Mutating a nanobody against a Streptomyces DUF6415 protein

The target is a DUF6415 family natural product biosynthesis protein from Streptomyces albidoflavus, possibly just one domain of it. The site combines a short strand near its N terminus with the neighboring helical surface.

Target sequence: MPTTETIEDLIEEGLRQGPVPSYVRVGQLNQAIRTEVARAIPLVTARAEHLPDTQRAEISAAIAAAERTLAGGLGDGLVSAVAHVQLLARHARTLRSYEPDAT

Starting nanobody (VHH, 124 residues): EVQLVESGGGLVQPGGSLRLSCAASGRTSGSINMGWYRQAPGKGRELVAGILASSGITGYADSVKGRFTISRDNAKNTLYLQMNSLRPEDTAVYYCAFIIPGSDSRSVSLETYWGQGTLVTVSS

Predicted structure:
Amino acid sequence: MPTTETIEDLIEEGLRQGPVPSYVRVGQLNQAIRTEVARAIPLVTARAEHLPDTQRAEISAAIAAAERTLAGGLGDGLVSAVAHVQLLARHARTLRSYEPDAT
Amino acid sequence: EVQLVESGGGLVQPGGSLRLSCAASGRTSGSINMGWYRQAPGKGRELVAGILASSGITGYADSVKGRFTISRDNAKNTLYLQMNSLRPEDTAVYYCAFIIPGSDSRSVSLETYWGQGTLVTVSS
């Protein structure tokens, strides 16, 4: 029987400051969390178009920051890779907080 | 589905070597990661070694670096773990695993497919 890890659990792991994960685990988190950030951006973008200027500016800044992180990669070492994944996880959490309720 | 069958375990003296094999069948395309995990009695399952499918980069648990080597043969659809300089603390059931993105595009997830395991015992 396969085991399933949800995006919520994966984001929480990426944010965690506990034991440093292996390079392979960082790669798994990277792929899943990047996919989630990429999924969320167009949804949050569409929502922001209908909000007051100050809220729209805040969300647009969050989207721009997430896009800059997506343009990068894991880097050349475990330390840089962990930092990249943690930043992706923060972006995912922020963007998900701007999404409308699922229905 | 994905089916994984491990082999190559056994009893070996400290300092010895074993080579584990994992024959994979079924829909293995789309896997993002393949790896070996182990579980000692009374402990949780831990990653031993893995390969990222996109880059071929390998990674190892600190406890096995320099002693274990993971490799794959794509033509035979087989994953290997060469285990050298074995120690009593390497005693565990070893599982191979393939990690595949979940099929629901609306909810991102990772699904890990496991083999049945092969026992490695390192003892005098």

Numbering runs sequentially along each chain, without an antibody scheme. All structures and binding changes here are computed, not measured.

At the start, the binder's CDR3 runs along the target's strand, with V108, L110 and T112 making backbone hydrogen bonds to target I7, E5 and T3. CDR1 and CDR2 meet the target helix between Y23 and Q31. Every mutation is in the binder and is judged against the parent, meaning the best design so far.

The first round is E111I. Should it be made, recognition of the target is predicted to stay about the same. The glutamate in CDR3 only grazes target T3 and T4, and isoleucine does likewise while also brushing P2. The negative charge seems dispensable, and the parent stays.

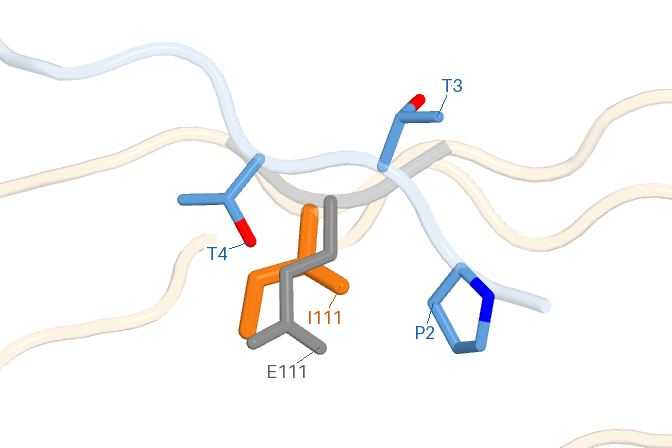
E111I beside target P2, T3 and T4, with the old side chain in gray, the new one in orange and target residues in blue. Dashes in these pictures mark polar contacts in a single prediction; the discussion ignores those that don't recur across predictions.

With L110D, the complex is likely far looser than the parent's. Besides pairing with the strand, this leucine nestles against target L10, Q28 and A32. The aspartate variant cannot be placed reliably, probably because a charge is costly to bury in such a greasy spot.

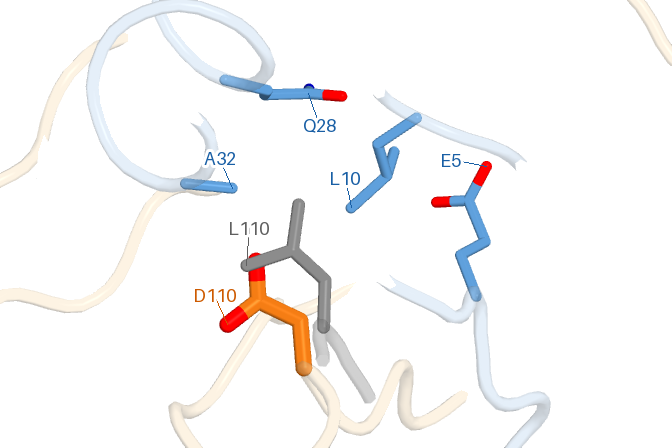
L110D overlaid on the parent's pose, with target E5, L10, Q28 and A32.

Introducing L52V into CDR2 leaves predicted affinity about unchanged. Leucine rests on target V24 and G27, while the shorter valine only skims V24. That extra reach apparently adds little, and the parent keeps leucine.

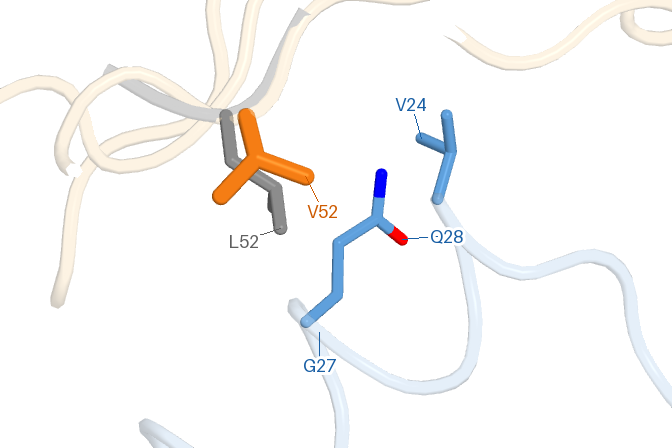
L52V with target V24, G27 and Q28.

E111K is likely a much poorer binder than the parent. The glutamate's light touch on target T3 and T4 doesn't explain this, and the variant has no dependable binding mode to inspect. Since isoleucine is tolerated, I suspect the added positive charge more than the lost negative one.

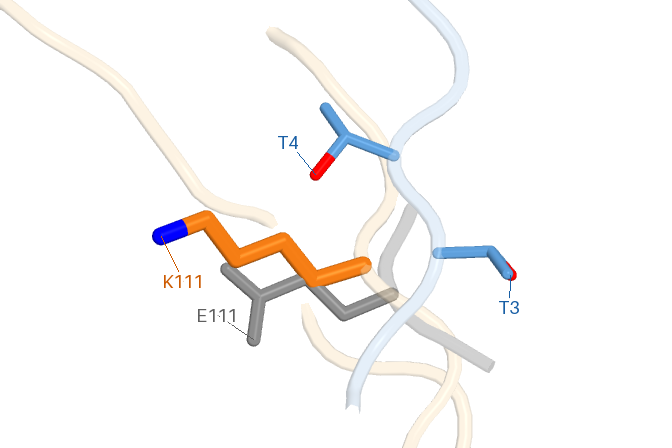
E111K beside target T3 and T4.

Should L110H be made, recognition is expected to deteriorate sharply. The leucine's fit against target L10, Q28 and A32 gives way to an uncertain placement. Histidine is mostly neutral, so together with aspartate it suggests that this spot needs aliphatic character and shape.

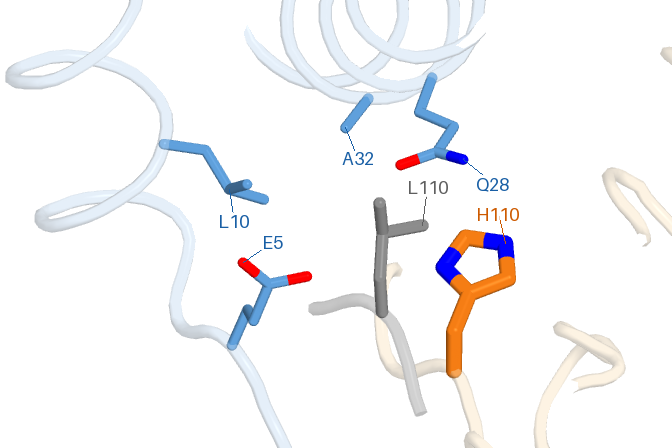
L110H overlaid on the parent's pose, with target E5, L10, Q28 and A32.

The complex bearing N33I, in CDR1, is likely much looser than the parent's. Asparagine lies against target Q28 and hydrogen bonds to it, while the variant finds no trustworthy position. Isoleucine has no polar group to offer, which may leave the glutamine's amide short of a partner.

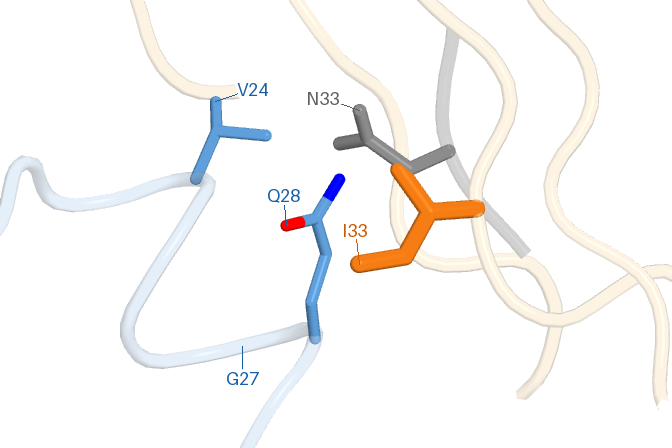
N33I with target V24, G27 and Q28.

Introducing S109V lowers predicted affinity. This CDR3 serine sits between two strand-pairing residues and only brushes target T4, E5 and T6. Valine usually suits a strand, yet the modelled complex becomes uncertain. The contacts offer no clear reason, and serine stays.

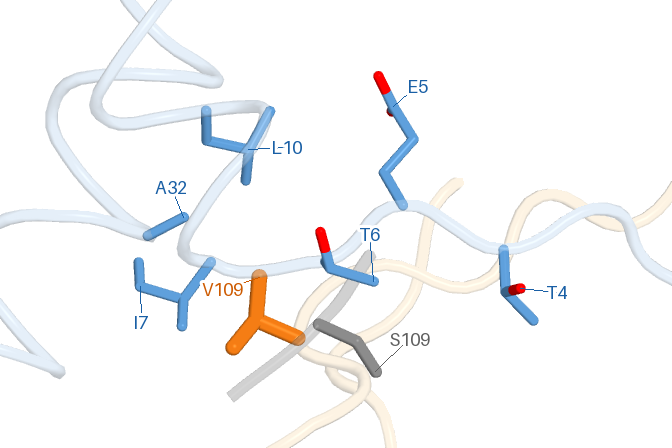
S109V with target T4, E5, T6, I7, L10 and A32.

I32H, in CDR1, is likely on par with the parent. Isoleucine leans on target Q28 and Q31, whereas histidine makes no consistent contact. Meanwhile binder N33 moves its hydrogen bond from target Q28 to Q31. This edge seems able to rearrange at little cost, but the mutation isn't kept.

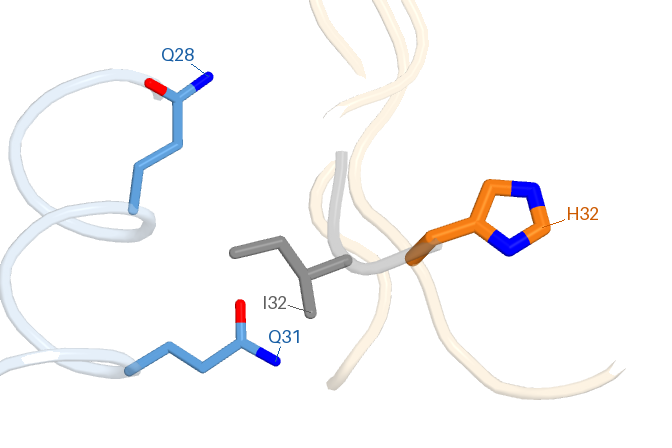
I32H with target Q28 and Q31.

Should T112N be made, predicted recognition falls steeply. Threonine pairs its backbone with target T3, and the asparagine variant has no settled pose. Asparagine could in principle make the same backbone bond, so the explanation may be conformational: beta-branched threonine favors an extended strand much more.

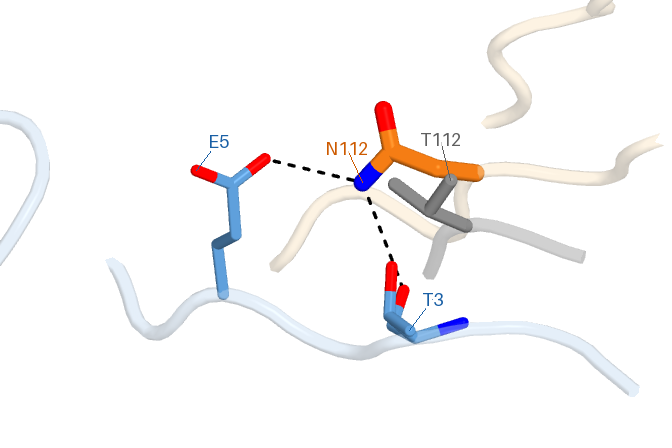
T112N beside target T3 and E5.

With V108L, the complex is likely far looser than the parent's. Valine bonds to the backbone of target I7 and tucks among I7, A32, T35 and E36. Leucine is just as hydrophobic but cannot be positioned with confidence, which hints that the niche needs a compact, beta-branched side chain.

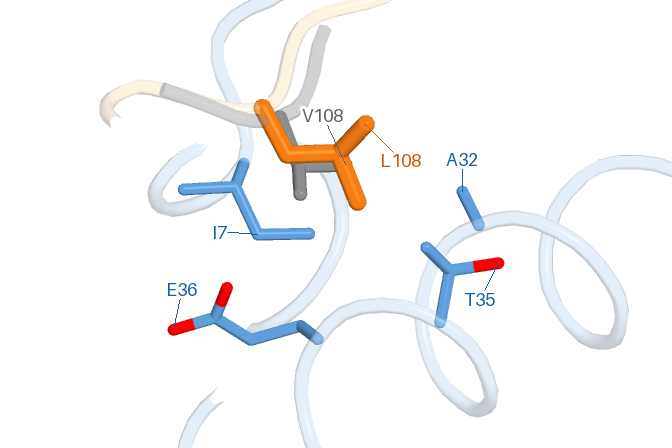
V108L with target I7, A32, T35 and E36.

Introducing G59I into CDR2 greatly decreases predicted affinity. Glycine makes only glancing contact with target V24, and the variant yields no credible arrangement. Isoleucine may crowd the target or disturb the binder's own backbone, and the contacts can't distinguish the two.

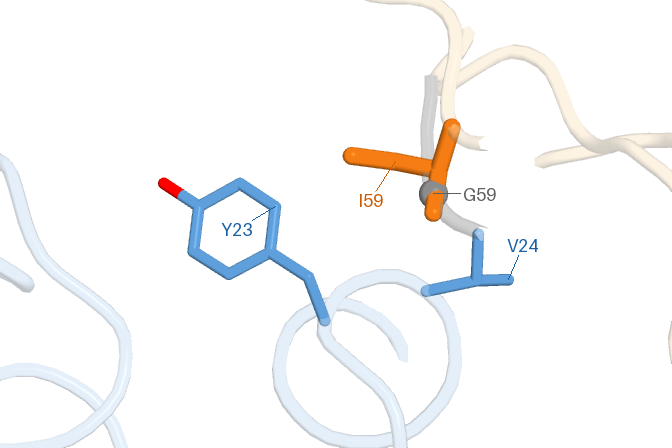
G59I near target Y23 and V24.

I99T, at the base of CDR3, is likely a far better binder than the parent. Isoleucine simply presses against target Q28, while threonine hydrogen bonds to it, and binder N33 gains contact with target V24. A smaller side chain with a hydroxyl plausibly suits the glutamine's amide better. This becomes the new parent.

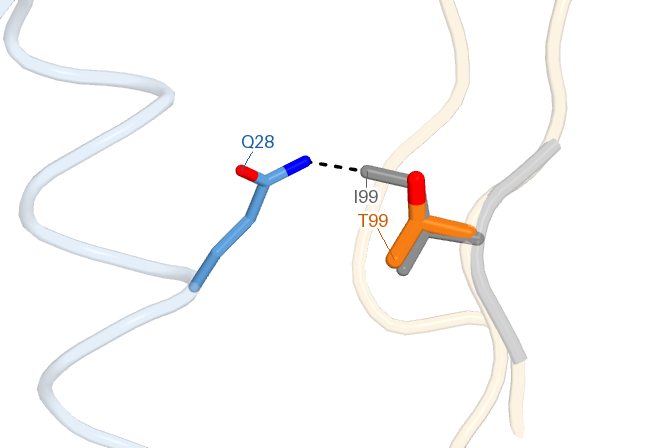
I99T with target Q28.

Should P101V and E111I be made together, recognition is predicted to improve. Proline hardly reaches target Q31, but valine sits against Q31, A32 and T35, and I111 again just skims P2, T3 and T4. Binder S105 gains a hydrogen bond to target R39 involving the backbone, while the N33 contact with V24 and the T99 bond to Q28 disappear.

The added helix coverage is a tempting explanation, since E111I made no difference on the earlier parent, but P101V is never tested alone. Both mutations are carried forward.

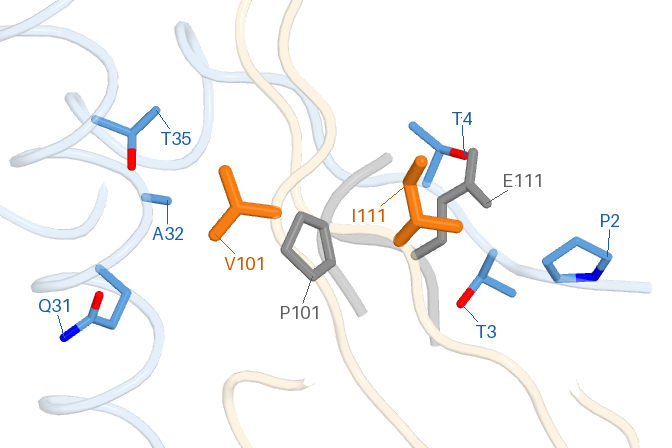
P101V and E111I with target P2, T3, T4, Q31, A32 and T35.

The complex bearing I57W and L110R is likely much looser than with this new parent. In the parent, I57 in CDR2 contacts target Y23 and L110 fills its spot by target L10, Q28 and A32, but the double mutant has no reliable placement. Arginine would fit the pattern of polar residues faring badly at 110, though the bulky tryptophan could also contribute. Neither is kept.

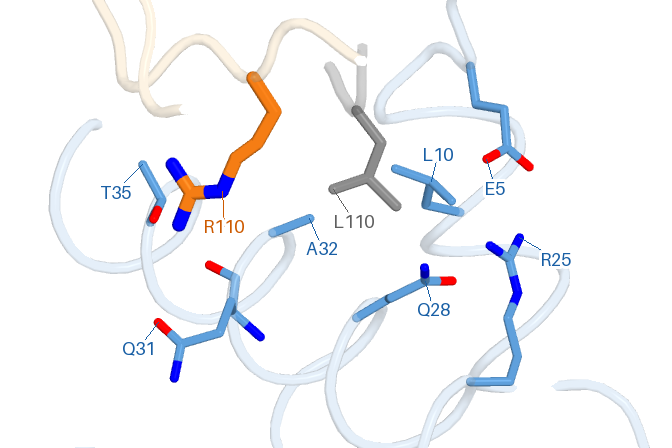
L110R overlaid on the parent's pose, with target E5, L10, Q28, A32 and nearby residues.

Introducing N33T increases predicted affinity. Threonine keeps asparagine's contact and hydrogen bond with target Q28 and also reaches V24. Isoleucine, tried on an earlier parent, is beta-branched too, so the likely advantage is a small side chain offering both a hydroxyl and a methyl group. N33T joins the parent.

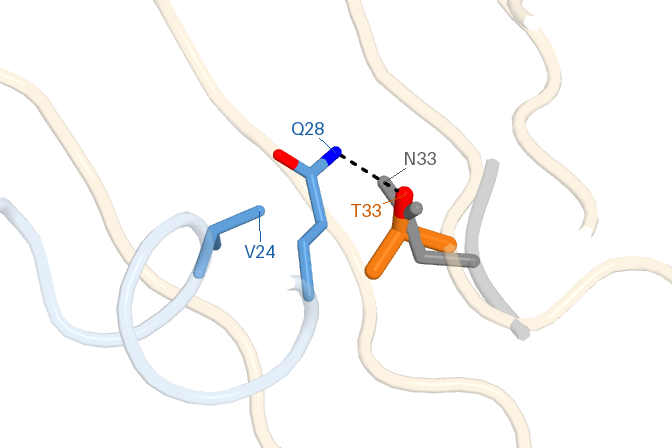
N33T with target V24 and Q28.

I111Y is likely on par with the parent. Tyrosine settles against target T4, where isoleucine only brushes P2, T3 and T4. The closer contact brings no evident benefit, so isoleucine stays. The room for a ring also argues against size being lysine's problem here.

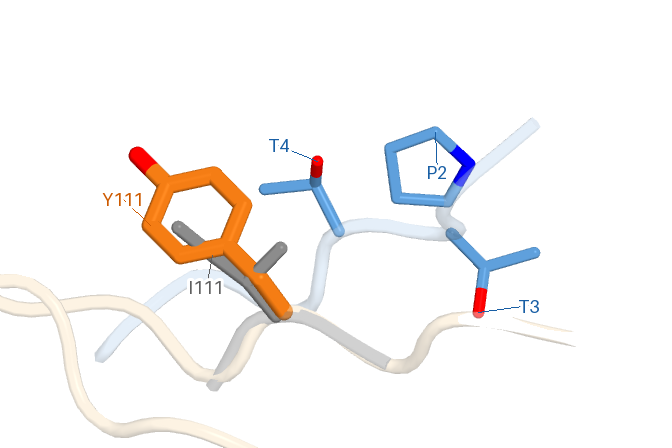
I111Y beside target P2, T3 and T4.

The best design overall carries N33T, I99T, P101V and E111I. It is predicted to bind far better than the start, with a confidently modelled interface.

Final sequence: EVQLVESGGGLVQPGGSLRLSCAASGRTSGSITMGWYRQAPGKGRELVAGILASSGITGYADSVKGRFTISRDNAKNTLYLQMNSLRPEDTAVYYCAFTIVGSDSRSVSLITYWGQGTLVTVSS

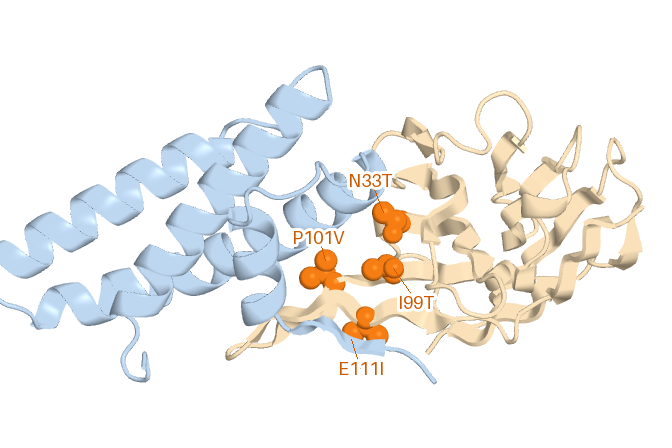
The whole final complex, with the target in pale blue, the binder in pale orange and side chains that differ from the start as orange spheres.

So what does this target want? The predictions favor a CDR3 that pairs with its N-terminal strand through binder positions 108, 110 and 112. That means compact valine at 108, leucine at 110 against target L10 and A32, and strand-friendly threonine at 112, with serine retained at 109. Binder Y113 and W114 extend the contact to target P2 and T3.

On the helix, they favor small polar side chains around target Q28, with threonine at binder 33 and 99, although only T33 hydrogen bonds to it in the final model. Valine at 101 covers target Q31, A32 and T35, but its benefit is seen only alongside I111. Binder L47, L52 and I57 supply hydrophobic contact around target Y23 and V24.

Binder positions 32, 52 and 111 show some latitude. The predictions argue against polar or charged residues at 110, a longer side chain at 108, asparagine at 112, valine at 109, lysine at 111, and isoleucine at 33 or 59. Light contact is no guarantee that a position is free to change.